# Editing a nanobody against a PqqD family protein

The starting design is a 113-residue nanobody that sits against a helix and neighbouring loops of a PqqD family protein from Streptosporangiales. All structures and outcomes here are computed, so however reasonable the binding effects look, they remain predictions.

Target sequence: MDLQHFPIREKEVRAYRVDGKTILFRYLDRYQTNEVGGFIVARCDARHTVDDIVLSLMERYEIDRERALGAVTGFLRDMRAKGFLRLTDKNEA

Starting design: DVQLQASGGGSVQAGGSLRLSCVASQNLSIFKIVGWYRQVPGSQRERVALIENENIEYAGSVEGRFTISRDNAKNSIYLQMNNLKPEDSAVYYCRAIHERHYWGQGTQVTVSS

Predicted starting complex, target first:
């Protein structure tokens, strides 16, 4: 996974915050994330690189880089495989 | 390896001002995240102010009174603290994040009523 790429939520995916949890909808498919997953999804906006999200997680949860990198990349791979997001090589700000 | 040196603490009466400085031993510009945190003995450390890339966040208790800034040419992070209150008394720590967390040694701020 290229750390300088920009995760972006697929255009058909809606994200809703309900009772402190984030729920993703893709057509009729639904997926509920934990708090960390919601934190990551909120930054899948084509304006944060994967590495930017890793650094944000390190600060927010006061964890080392190795742990943050594993959590972010693992989550992004899973969500990409489920069709909820993609990575782009361009900042779309 | 990067070392952070915090300074500018001291004693001041309520309503007063202090400016904290934190000097990095190496090029500060590589750090996308810098911040100030504070701790009172026996309590958990709390975030006071954060610069994340170009975004700035403050704890609600200090918003409008404190200003974080950075000067990459001087390898320095600053915290301007205005209208100080006794509850602002704490040890203040600067932090920078790149590959690792880097912490300053702390500087004491004491606000008397």

Numbering is sequential along each chain, without an antibody scheme. The nanobody's Tyr37, Arg47 and Arg95 make polar contacts with the target's Glu59, while its Ile33, Leu50 and Ile97 pack against the same residue. Nearby, nanobody Lys32, Arg45 and Glu99 form salt bridges with target Asp52, Glu62 and Arg65, respectively.

Each variant edits the best design so far and is compared with it. Edited residues are always the nanobody's, and the partners they touch are the target's.

## 1. What do asparagine 53 to lysine and isoleucine 97 to threonine do?

Asn53, in CDR2, grazes Asp52. Ile97, in CDR3, packs against Met58 and Glu59.

Result: The variant ranks far worse, with no reliable placement. Threonine may be too small and polar for that packing, though lysine could share the blame.

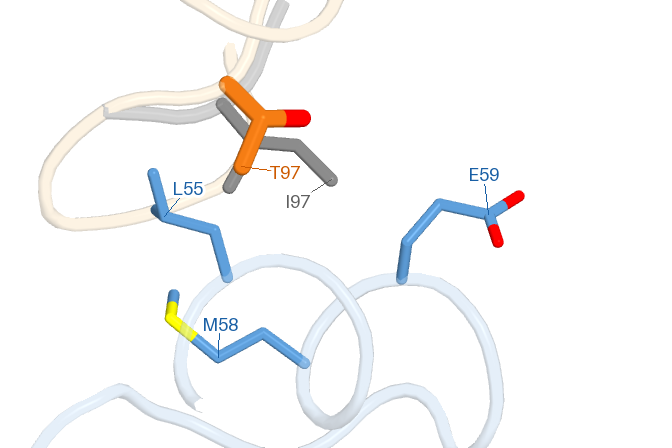
Isoleucine 97 to threonine near target Leu55, Met58 and Glu59, with the old side chain gray, the new orange and the target blue. The close-ups each come from a single predicted structure, whose polar contacts are dashed; only those that persist from model to model count as bonds in the text.

## 2. How about isoleucine 33 to valine and isoleucine 97 to glutamate?

Ile33, in CDR1, rests on Leu55 and Glu59, and Ile97 on Met58 and Glu59.

Result: Computed binding drops sharply, and the pose is uncertain. Valine shortens a packing side chain, while glutamate would probably repel Glu59.

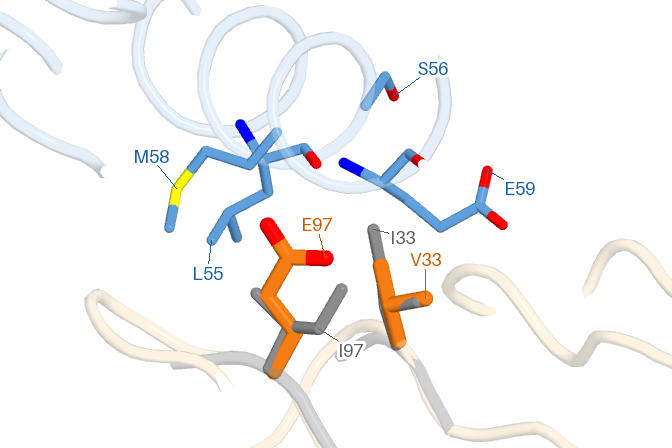
Both edits, overlaid on the earlier pose, near target Leu55, Met58 and Glu59.

## 3. What follows from glutamate 99 to tyrosine and histidine 101 to asparagine?

In CDR3, Glu99 pairs with Arg65. His101 lies against Met58 and hydrogen-bonds to the Ile63 backbone.

Result: The pair is predicted to be very harmful, leaving no trustworthy pose. Removing a charge and a packing ring together may loosen this loop.

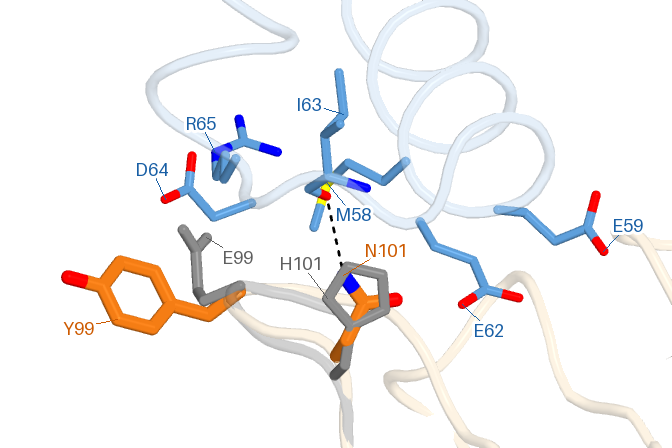
The edits at 99 and 101 beside target Met58, Ile63 and Arg65.

## 4. What about lysine 32 to methionine and asparagine 53 to histidine?

Lys32, in CDR1, salt-bridges to Asp52 and packs on Leu55. Asn53 only brushes Asp52.

Result: Computed binding goes down. Met32 keeps the Leu55 contact, and His53 packs against and hydrogen-bonds to Asp52, which apparently cannot replace the lost salt bridge.

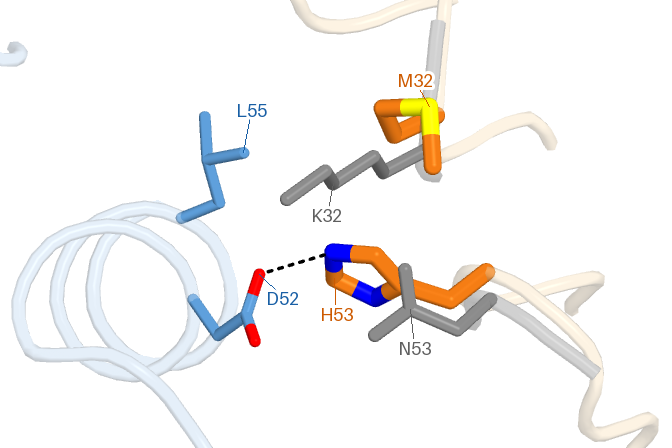
The edits at 32 and 53 beside target Asp52 and Leu55.

## 5. How do isoleucine 33 to histidine and isoleucine 97 to valine fare?

Both isoleucines press on Glu59, with Ile33 also covering Leu55 and Ile97 covering Met58.

Result: They rank much worse, and the nanobody's position is unclear. A polar ring and a shorter branch plausibly fit this surface poorly.

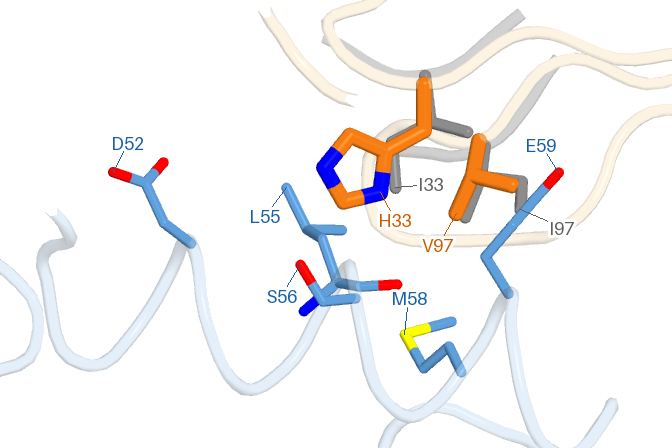
The edits at 33 and 97 near target Leu55, Met58 and Glu59.

## 6. What happens with asparagine 53 to tyrosine and arginine 95 to lysine?

Asn53 skims Asp52, while Arg95, in CDR3, packs and salt-bridges with Glu59.

Result: The modelled interface deteriorates. Tyr53 packs on Asp52 and hydrogen-bonds to its backbone, but Lys95 finds no steady partner, and the nanobody's Glu99 loses Arg65. Those losses may outweigh the gain.

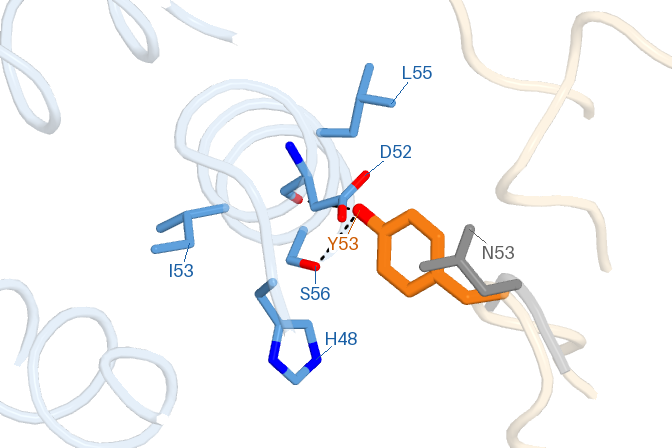
Asparagine 53 to tyrosine near target His48, Asp52 and Ser56.

## 7. What of isoleucine 33 to proline, arginine 95 to glycine and histidine 101 to isoleucine?

Ile33 touches Leu55 and Glu59, Arg95 pairs with Glu59, and His101 meets Met58 and Ile63.

Result: This variant ranks far worse and has no dependable pose. It probably strips too much at once, and proline may distort CDR1.

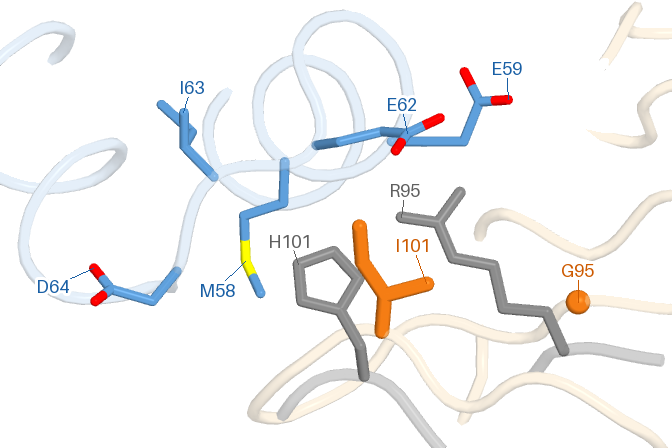
The edits at 95 and 101 near target Met58, Glu59 and Ile63.

## 8. What comes of asparagine 53 to lysine, isoleucine 97 to tyrosine and histidine 98 to glutamine?

Ile97 packs on Met58 and Glu59. Asn53 grazes Asp52, and His98, in CDR3, grazes Leu55, Met58 and Arg65.

Result: Predicted binding falls steeply, with no settled placement. Tyrosine may crowd the space that isoleucine fills, though its effect is not isolated.

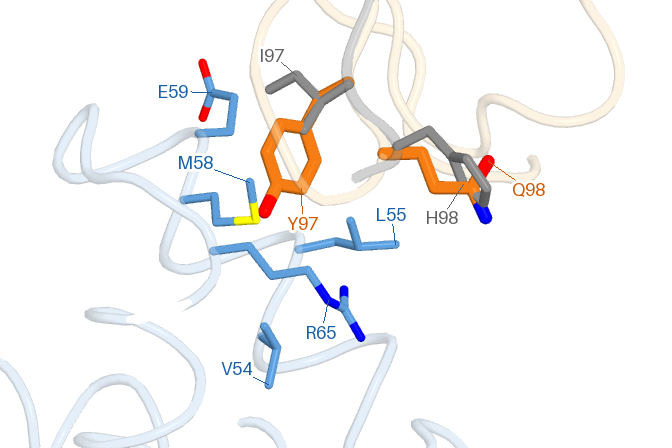
The edits at 97 and 98, overlaid on the earlier pose, near target Leu55, Met58 and Arg65.

## 9. How about glutamate 52 to lysine, asparagine 53 to phenylalanine and histidine 98 to leucine?

Glu52, in CDR2, hydrogen-bonds to Ser56. Asn53 lightly touches Asp52, as His98 does Leu55, Met58 and Arg65.

Result: The variant ranks better, and all three edits carry forward. Phe53 packs against His48 and Asp52, Lys52 pairs with Glu59 despite approaching the like-charged target Arg43, and Leu98 stays peripheral.

The nanobody's Arg47 gains a salt bridge to Glu62 and more contact with Glu59, while its Arg45, Arg95 and Glu99 lose their bridges to Glu62, Glu59 and Arg65, respectively. The new aromatic packing plausibly helps, but no edit earns sole credit.

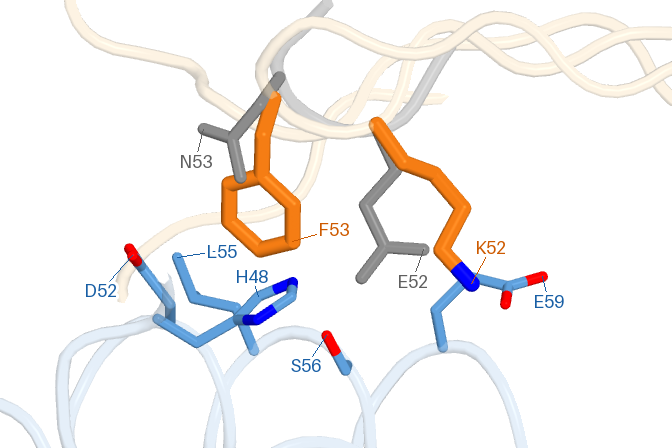
The edits at 52 and 53 near target His48, Asp52, Ser56 and Glu59.

## 10. What do glutamate 54 to aspartate and leucine 98 to arginine do?

Glu54, in CDR2, has no steady partner, and Leu98 skims Leu55, Met58 and Arg65.

Result: Computed binding goes up, making this the best design so far. Asp54 remains unengaged and Arg98 marginal, so the contacts do not explain the gain.

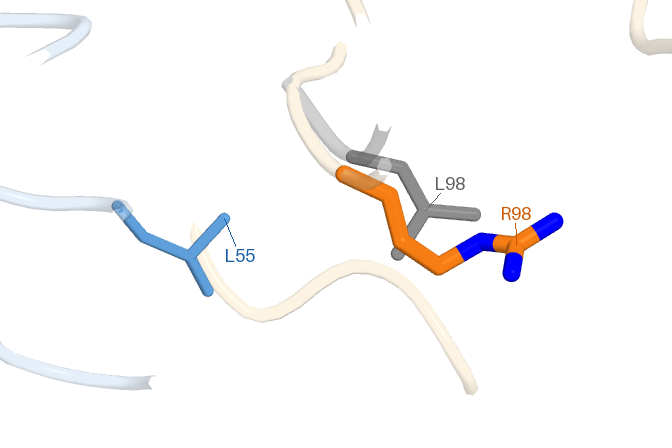
Leucine 98 to arginine beside target Leu55.

## 11. What happens with leucine 50 to phenylalanine and aspartate 54 to asparagine?

Leu50, in CDR2, packs against Glu59, while Asp54 makes no lasting contact.

Result: The modelled interface deteriorates badly. Phe50 scarcely reaches Glu59, and Asn54 stays free. Although the nanobody's Tyr37 gains a hydrogen bond to Glu62 and its Lys52 packs on Glu59, the rigid ring seems a poor substitute for leucine.

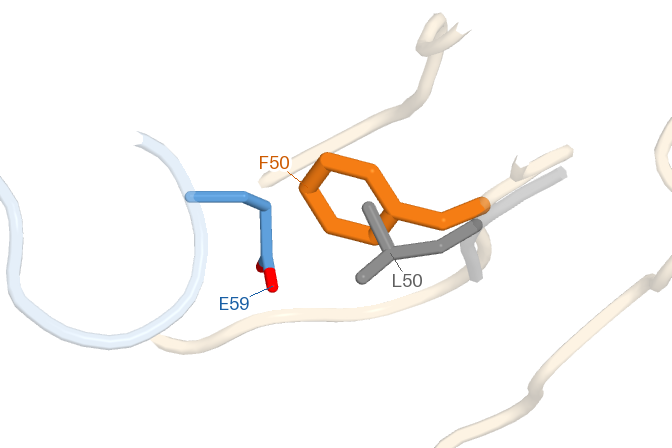
Leucine 50 to phenylalanine beside target Glu59.

## 12. How do isoleucine 33 to phenylalanine and glutamate 99 to aspartate fare?

Ile33 sits on Leu55 and Glu59. Glu99 now just brushes Met58 and Arg65.

Result: They rank far worse. Asp99 remains marginal and Phe33 adds Ser56, but the nanobody's Leu50 and Lys52 lose contacts with Glu59, and its Arg47 loses Glu62. The larger ring may displace its neighbours.

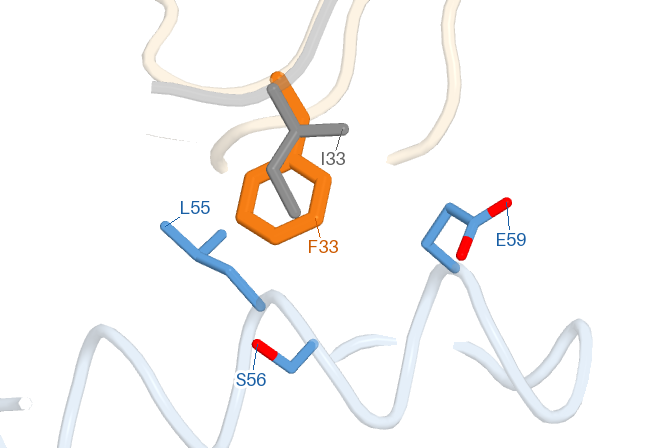
Isoleucine 33 to phenylalanine against target Leu55, Ser56 and Glu59.

## 13. What about arginine 95 to lysine, isoleucine 97 to asparagine and arginine 98 to asparagine?

Arg95 now salt-bridges to Glu62, Ile97 packs on Met58 and Glu59, and Arg98 grazes Leu55, Met58 and Arg65.

Result: Computed binding goes far down. Lys95 disengages, and both asparagines only skim Leu55 and Met58, although the nanobody's Glu99 now rests on Arg65. Lost hydrophobic packing at 97 is a likely cause.

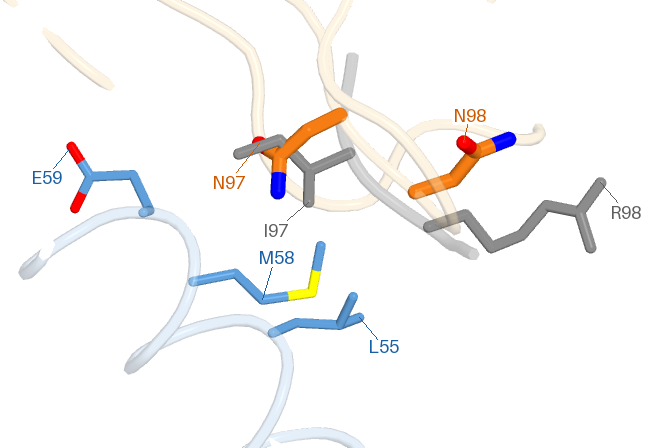
The edits at 97 and 98 near target Leu55, Met58 and Glu59.

## 14. What follows from aspartate 54 to histidine and arginine 95 to lysine?

Asp54 has no regular partner, while Arg95 pairs with Glu62.

Result: The pair is predicted to be harmless, ranking about the same, and is not kept. Neither new residue holds a steady contact. The Glu62 bridge seems dispensable here, which points to the asparagines in the previous variant.

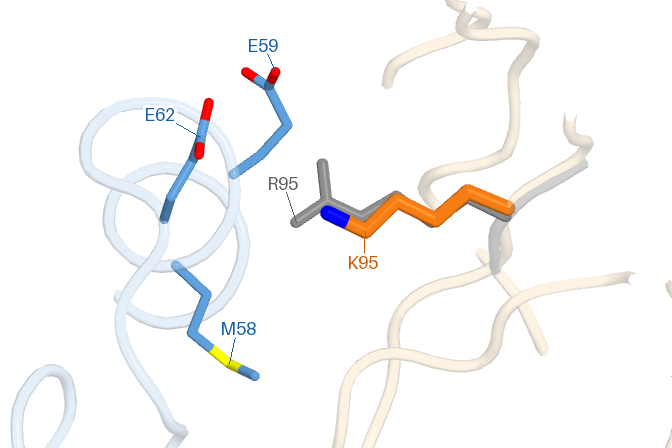
Arginine 95 to lysine near target Met58, Glu59 and Glu62.

## 15. What comes of lysine 52 to glutamate and glutamate 99 to methionine?

Lys52 salt-bridges to Glu59, and Glu99 lightly touches Met58 and Arg65.

Result: The modelled interface improves, and both edits carry forward. The restored Glu52 hydrogen-bonds to Ser56, and Met99 packs on Arg65. The nanobody's Arg95 regains its Glu59 bridge, while its Arg47 loses Glu62 and the Glu59 backbone. Methionine may suit arginine's long hydrocarbon stem, though either edit could drive the gain.

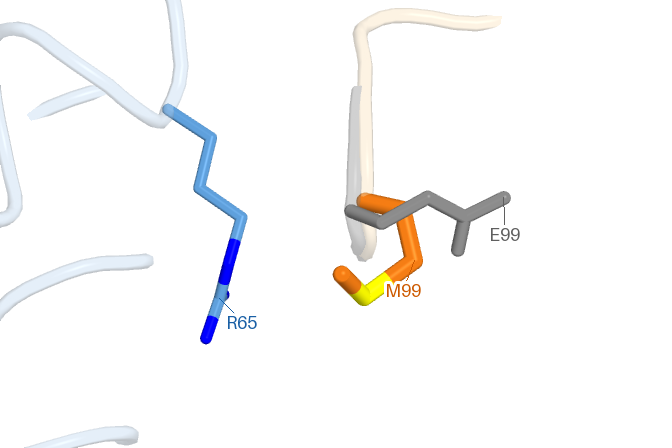
Glutamate 99 to methionine beside target Arg65.

## 16. What do lysine 32 to arginine and arginine 100 to glycine do?

Lys32 pairs with Asp52 and lies on Leu55. Arg100, in CDR3, grazes Met58.

Result: The variant ranks worse. Arg32 keeps the salt bridge but loses the Leu55 packing, suggesting that charge alone is insufficient. Gly100 remains peripheral but may loosen the loop.

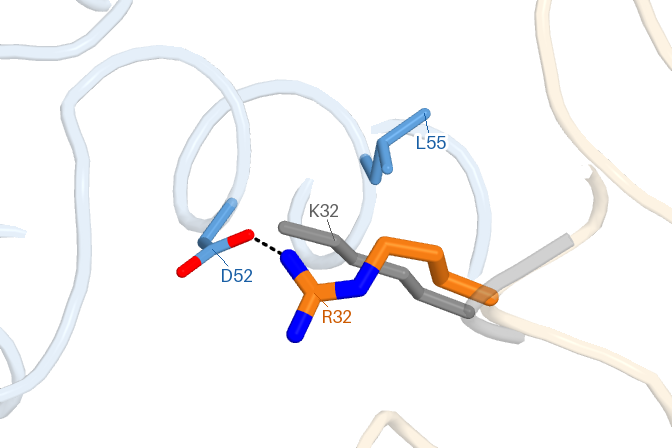
Lysine 32 to arginine near target Asp52 and Leu55.

## 17. How about phenylalanine 53 to tyrosine and arginine 100 to threonine?

Phe53 covers His48 and Asp52, while Arg100 hardly meets Met58.

Result: Predicted binding drops sharply. Yet Tyr53 keeps the packing and adds hydrogen bonds to Ser56 and the Asp52 backbone, while Thr100 still brushes Met58. The contacts do not explain the loss.

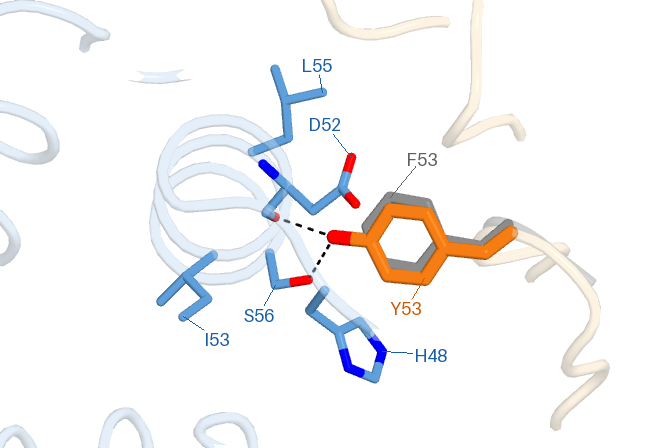
Phenylalanine 53 to tyrosine near target His48, Asp52 and Ser56.

## 18. What of lysine 32 to tyrosine, arginine 95 to serine and histidine 101 to glycine?

Lys32 engages Asp52 and Leu55, Arg95 bridges Glu59 and Glu62, and His101 holds Met58 and Ile63.

Result: The combination is predicted to be very harmful, and its placement is unreliable. Removing two positive charges from an acidic site is a plausible cause, as is losing histidine's ring.

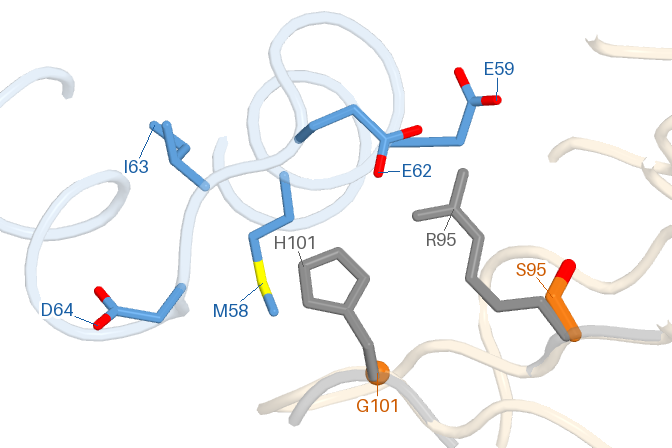
The edits at 95 and 101, overlaid on the earlier pose, near target Met58, Glu59, Glu62 and Ile63.

## 19. What happens with isoleucine 33 to arginine, phenylalanine 53 to leucine and arginine 95 to leucine?

Ile33 packs on Leu55 and Glu59, Phe53 on His48 and Asp52, and Arg95 pairs with Glu59 and Glu62.

Result: The variant ranks much worse, without a credible pose. Disturbing two packing residues while removing salt bridges probably costs too much.

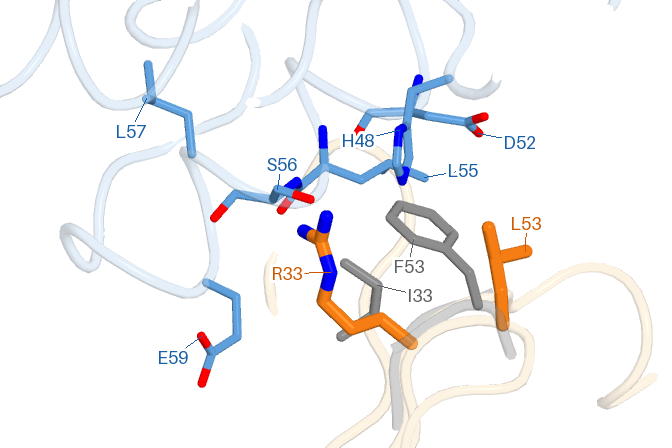
The edits at 33 and 53, overlaid on the earlier pose, near target His48, Asp52, Leu55 and Glu59.

## The best design overall

Variant 15 ranks far better than the start and has a confidently predicted interface. It differs by Phe53, Asp54, Arg98 and Met99, with the Arg98 backbone hydrogen-bonding to target Arg65.

Final design: DVQLQASGGGSVQAGGSLRLSCVASQNLSIFKIVGWYRQVPGSQRERVALIEFDNIEYAGSVEGRFTISRDNAKNSIYLQMNNLKPEDSAVYYCRAIRMRHYWGQGTQVTVSS

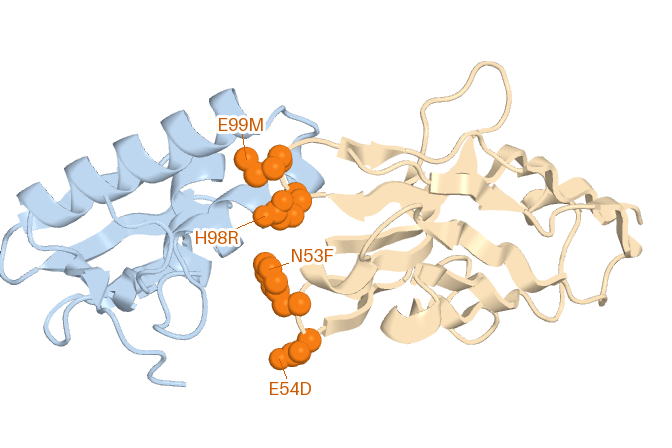
The final complex, with the target pale blue, the nanobody pale orange and side chains that differ from the start as orange spheres.

## What this target wants

The predictions favor compact hydrophobic side chains on the target's Leu55, Met58 and Glu59, supplied by nanobody Ile33, Leu50 and Ile97. Every variant replacing one of these ranks far worse, though always with other edits present.

Around that core, they favor polar partners for the acidic residues: nanobody Lys32 for target Asp52, and nanobody Tyr37, Arg47 and Arg95 for target Glu59. The nanobody's Glu52 and His101 supply hydrogen bonds to target Ser56 and the Ile63 backbone. At the edges, the favored design lays Phe53 over target His48 and Asp52, and Met99 along target Arg65.

The predictions argue against shrinking, enlarging or adding polarity to the core, and against replacing nanobody Lys32, Arg100 or His101, though none is tested alone. Extra hydrogen bonds are no guarantee either: both variants with Tyr53 gain them and still rank worse.